User: The target is a bacterial DUF4248 domain-containing protein: MEMRTYTKSELARLYFPMLDADLAMRKLRRWIKQNPALDEALSLCHVSKNADFYSRKQVSLIVEYFDEP

The starting antibody Fv, numbered sequentially along its heavy (HC) and light (LC) chains, is: VH: EVQLVESGGGVVQPGRSLRLSCAASGFTFSKHHMHWVRQAPGKGLEWVAVILESGISKYYADSVKGRFTISRDNSKSTLYLQMNNLRAEDTAVYYCARRPKGFAPILNGSWGTLDYWGQGTLVTVSS VL: QSVLTQPPSVSAAPGQKVTISCSGSSSNIGSNAVSWYQQLPGTAPKLLIYDNSKRPSGIPDRFSGSKSGTSATLGITGLQTGDEADYYCGTSEGNSFAAVFGGGTKLTVL

All structures and binding effects here are predictions from computer models, not measurements.

What does HC E53S+S57T+G112A do?

Model: It ranks level with the start and is not kept. HC S53 retains the backbone hydrogen bond to target E64 but loses glutamate's packing. HC T57 gives up serine's hydrogen bond to target Y65, and HC 112 has no stable contact either way. The salt bridge from HC K101 to target D67 also disappears.

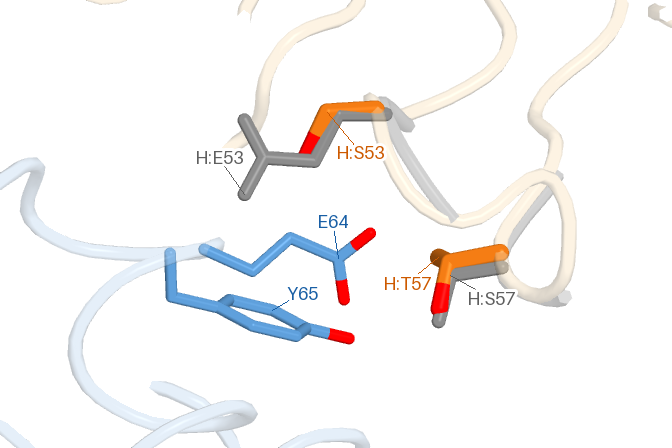
HC E53S+S57T beside target E64 and Y65, with old side chains gray, new ones orange and target residues blue. These views use one predicted model apiece and draw its polar contacts as dashes; the discussion ignores those that don't recur across predictions.

User: What about HC S54R?

Model: It ranks lower. HC S54 hydrogen-bonds to target E64 through both backbone and hydroxyl, whereas the variant cannot be placed reliably. Despite its complementary charge, arginine may be too long here.

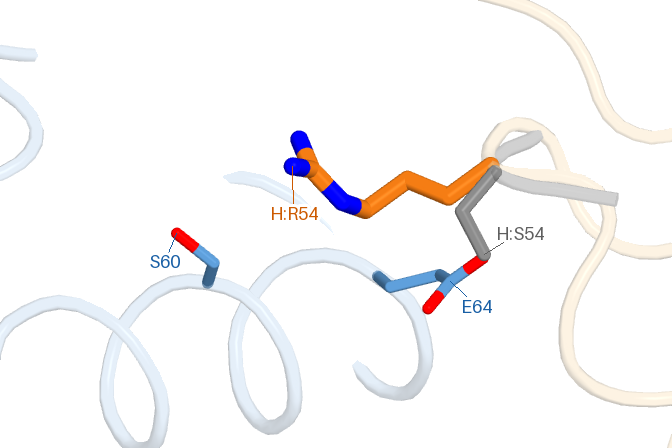
HC S54R overlaid on the earlier pose, with target S60 and E64.

User: How does HC E53S+K101S+P105L fare?

Model: It comes out ahead in the prediction and becomes the best design so far. HC S53 keeps the backbone bond to target E64, HC S101 loses the salt bridge to target D67, and HC L105 loses proline's packing against target F66 and D67. The antibody shifts: LC N95 drops its hydrogen bond to target Q34, while HC F103 settles against target Y15, F16 and F66. This aromatic cluster may outweigh the losses, though no single substitution can be credited.

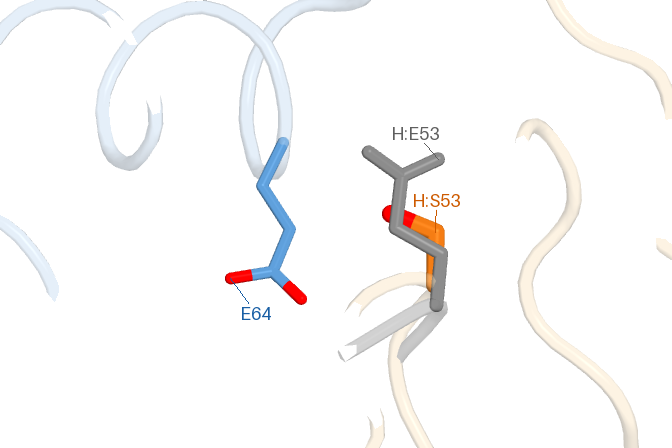
HC E53S beside target E64.

User: From that design, what does HC S101A do?

Model: It brings a predicted loss. Both residues only graze target D67, but HC S53 loses its backbone bond to target E64, suggesting an indirect effect on how the loops sit.

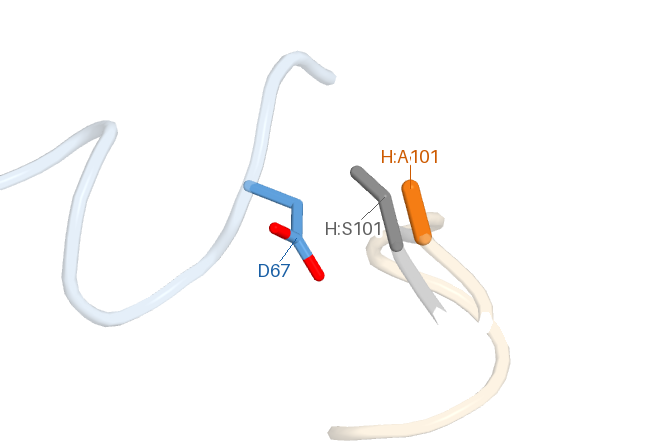
HC S101A beside target D67.

User: And HC R99H + HC S101V + LC F97Y?

Model: This variant ranks far lower, with no dependable binding pose. Previously, HC R99 forms a salt bridge with target D67, HC S101 brushes that aspartate, and LC F97 rests against target Y65. Shorter, mostly neutral histidine probably cannot sustain the bridge, but any of the three could contribute.

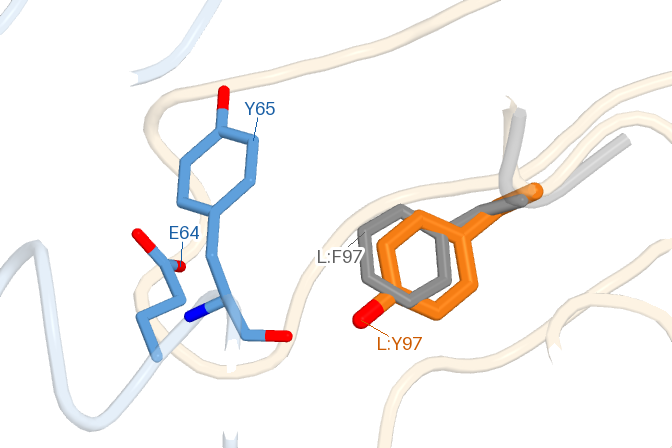
LC F97Y overlaid on the earlier pose, with target E64 and Y65.

User: What happens with HC S53G?

Model: It comes out behind in the prediction. The backbone hydrogen bond to target E64 fades to a marginal contact. Glutamate and serine both support that bond, so glycine's flexibility may loosen the loop.

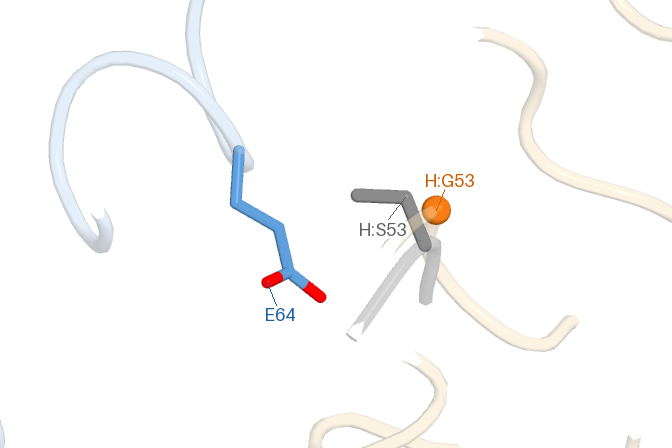
HC S53G beside target E64.

User: What about HC S54A + HC S101D + LC F97V?

Model: The predicted loss is large, and the pose is uncertain. Alanine removes a hydroxyl that bonds to target E64, aspartate brings negative charge near target D67, and valine removes the ring lying against target Y65. Each is a plausible cause, but their effects cannot be separated.

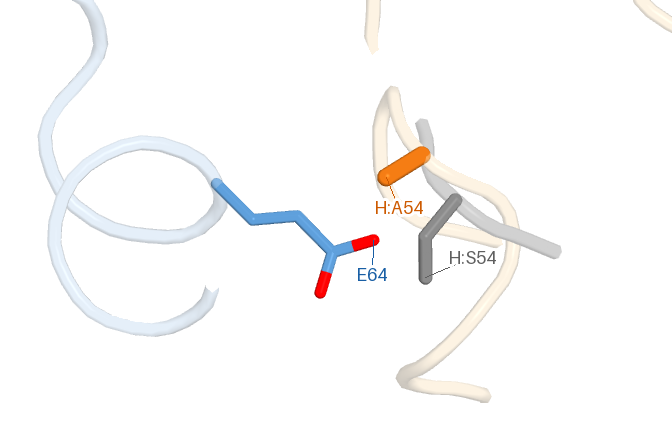
HC S54A beside target E64.

User: How does HC R99L compare?

Model: It falls far behind in the prediction, with no reliable placement. Leucine cannot replace arginine's salt bridge to target D67. As a lone substitution, it suggests that this charge pair anchors the interface.

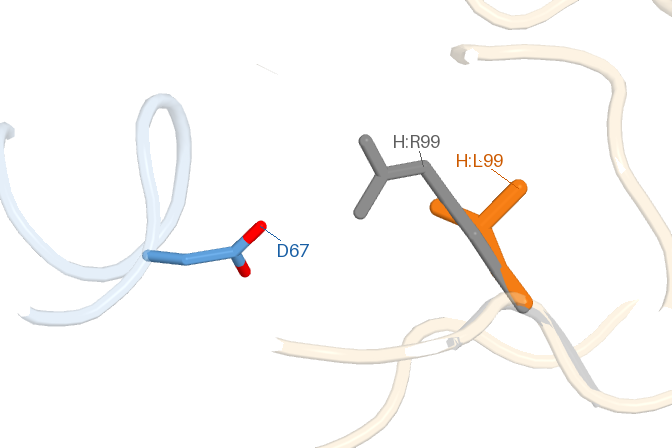
HC R99L overlaid on the earlier pose, with target D67.

User: And HC K31V?

Model: The ranking is essentially unchanged, so lysine stays. It only skims target E68, and valine makes no lasting contact, suggesting little is at stake here.

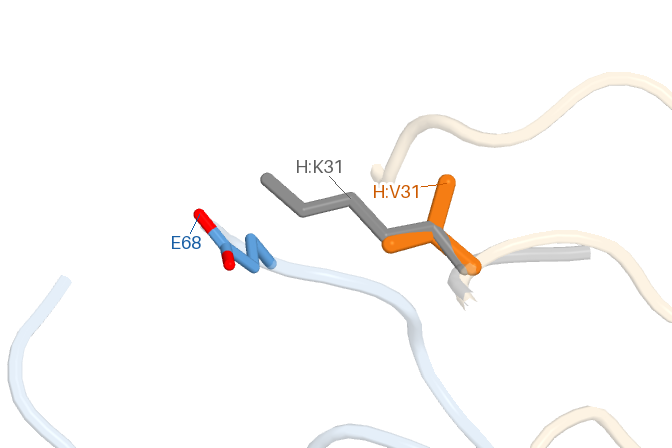
HC K31V beside target E68.

User: What does HC I56D do?

Model: It gives a predicted gain and joins the best design so far. Isoleucine has no stable target contact, while aspartate just reaches target K57. Attraction between opposite charges may help, although no salt bridge is modelled.

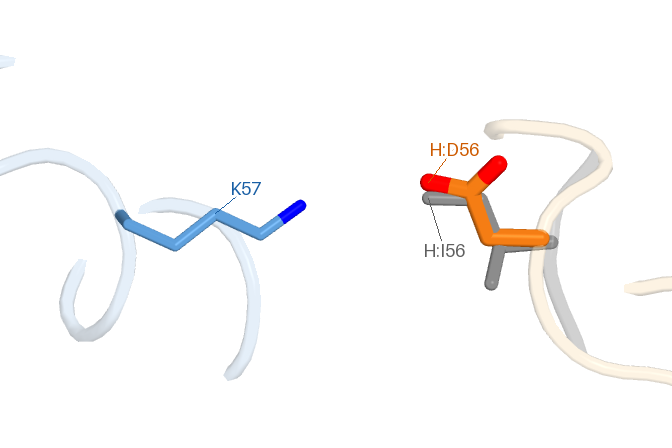
HC I56D beside target K57.

User: What about HC G102Q+F103Y+L107T?

Model: It ranks far lower and cannot be positioned with confidence. In the best design so far, the HC G102 backbone bonds to target D67, HC F103 nestles among target Y15, F16, W31 and F66, and HC L107 leans on target W31. Added bulk at the first two positions or extra polarity against this aromatic patch could be responsible.

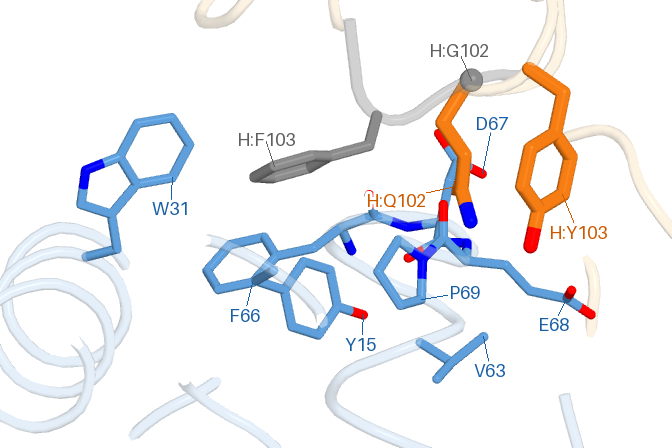
HC G102Q+F103Y overlaid on the earlier pose, with target residues including Y15, W31, F66 and D67.

User: How does LC A33G fare?

Model: It comes out even in the prediction and is not carried forward. Neither alanine nor glycine consistently touches the target.

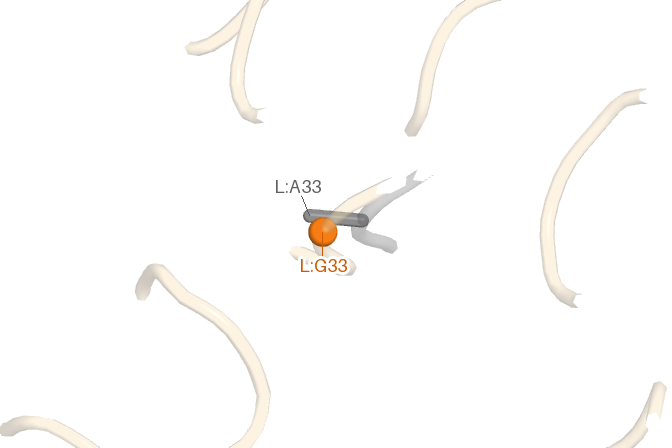
LC A33G, with no target residue near enough to draw.

User: And LC N95S?

Model: It ranks about the same, so asparagine remains. In the best design so far, LC N95 packs against target Q34, hydrogen-bonds to that residue's backbone, and bonds through its own backbone to target N35. Serine keeps the last bond and packs against target N35 instead, apparently an even trade.

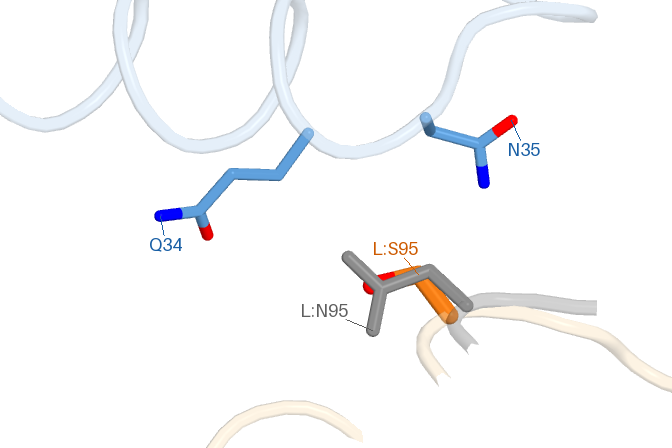
LC N95S beside target Q34 and N35.

User: And LC N95D?

Model: That is a large predicted loss, leaving no trustworthy pose. Aspartate resembles asparagine in shape, but its charged side chain cannot donate a hydrogen bond to the target Q34 backbone. Since serine forgoes that bond without penalty, the negative charge is the likelier problem.

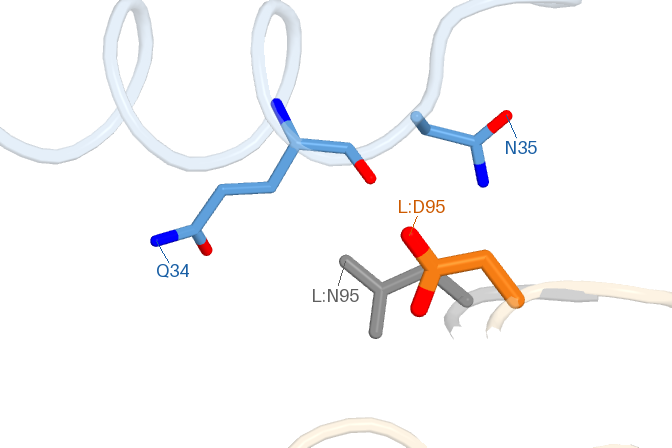
LC N95D beside target Q34 and N35.

User: What happens with HC G102P?

Model: It comes out far behind in the prediction, and its placement is unresolved. Glycine's backbone hydrogen-bonds to target D67. Proline lacks an amide hydrogen and restricts backbone angles, so it may break that bond or distort the loop.

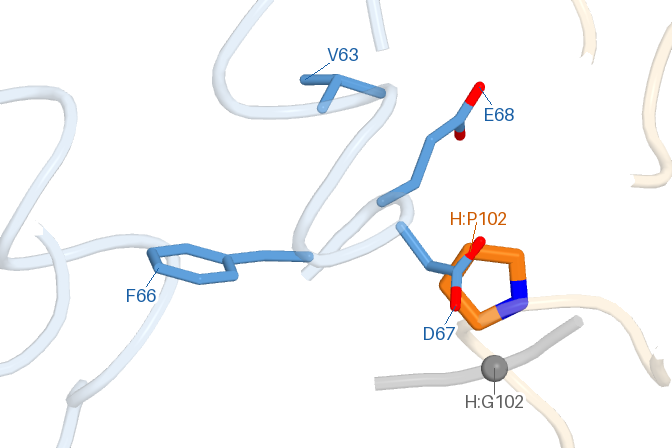
HC G102P overlaid on the earlier pose, with target V63, F66, D67 and E68.

User: What about HC L52F + HC G55Q + LC F97L?

Model: This variant ranks much lower and has no convincing pose. Beforehand, HC L52 fits against target E64 and Y65, HC G55 grazes target E64, and LC F97 also meets target Y65. The larger HC residues may crowd the site while LC L97 loses aromatic packing, but their individual effects are unknown.

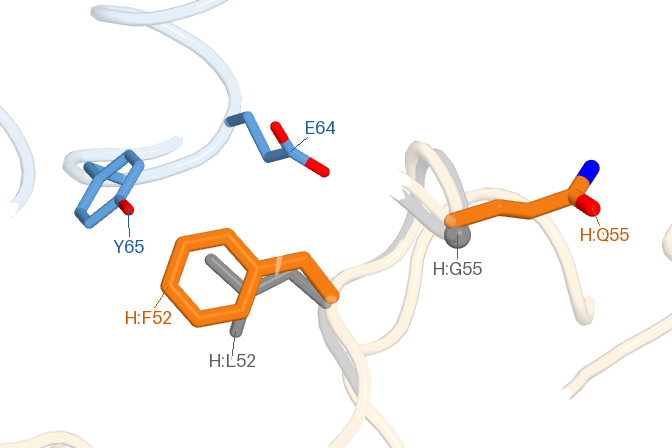
HC L52F+G55Q overlaid on the earlier pose, with target E64 and Y65.

User: How does HC P100M compare?

Model: It ranks far higher and becomes the best design so far. Neither residue makes a persistent target contact, so the contacts do not explain the gain. Removing proline might relax the loop beside HC R99.

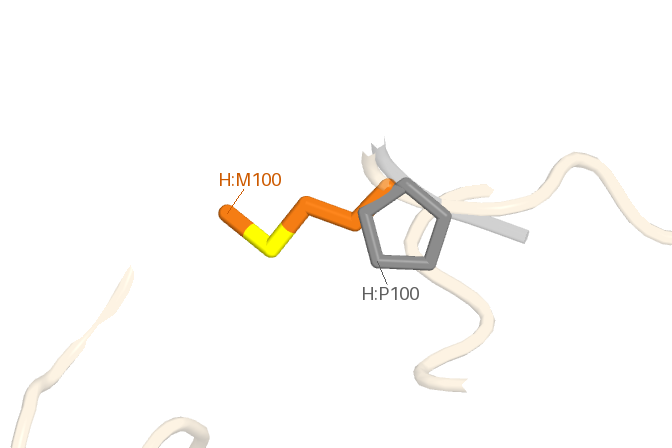
HC P100M, with no target residue near enough to draw.

User: Which design is best overall?

Model: The one carrying HC E53S+I56D+P100M+K101S+P105L ranks far higher than the start and has a confidently predicted interface. Its sequence is: VH: EVQLVESGGGVVQPGRSLRLSCAASGFTFSKHHMHWVRQAPGKGLEWVAVILSSGDSKYYADSVKGRFTISRDNSKSTLYLQMNNLRAEDTAVYYCARRMSGFALILNGSWGTLDYWGQGTLVTVSS VL: QSVLTQPPSVSAAPGQKVTISCSGSSSNIGSNAVSWYQQLPGTAPKLLIYDNSKRPSGIPDRFSGSKSGTSATLGITGLQTGDEADYYCGTSEGNSFAAVFGGGTKLTVL

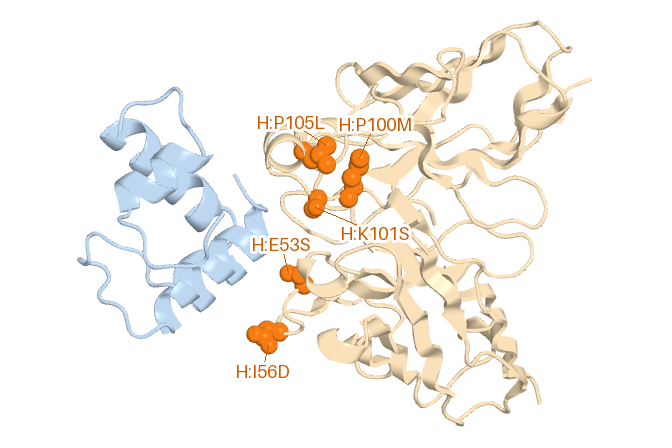
The final complex, with the target pale blue, the binder pale orange and side chains that differ from the start as orange spheres.

User: What does this target want from a binder?

Model: The predictions favor polar partners for its acidic residues and hydrophobic ones for its aromatics. Target D67 pairs with positively charged HC R99 and the HC G102 backbone. Target E64 takes hydrogen bonds from HC H33, the HC S53 backbone and small, polar HC S54. Target Y65 bonds to the hydroxyls of HC S57 and Y59 while packing against HC L52 and LC F97. HC F103, I106, L107 and W111 together cover target Y15, F16, W31 and F66.

Around this core, the predictions favor a neutral polar residue at LC 95, serine over alanine at HC 101, aspartate at HC 56 and methionine at HC 100. They argue against removing the HC R99 charge, and against arginine at HC 54, glycine at HC 53, proline at HC 102 or aspartate at LC 95. Altering the hydrophobic core also looks risky, though that evidence comes only from combined substitutions.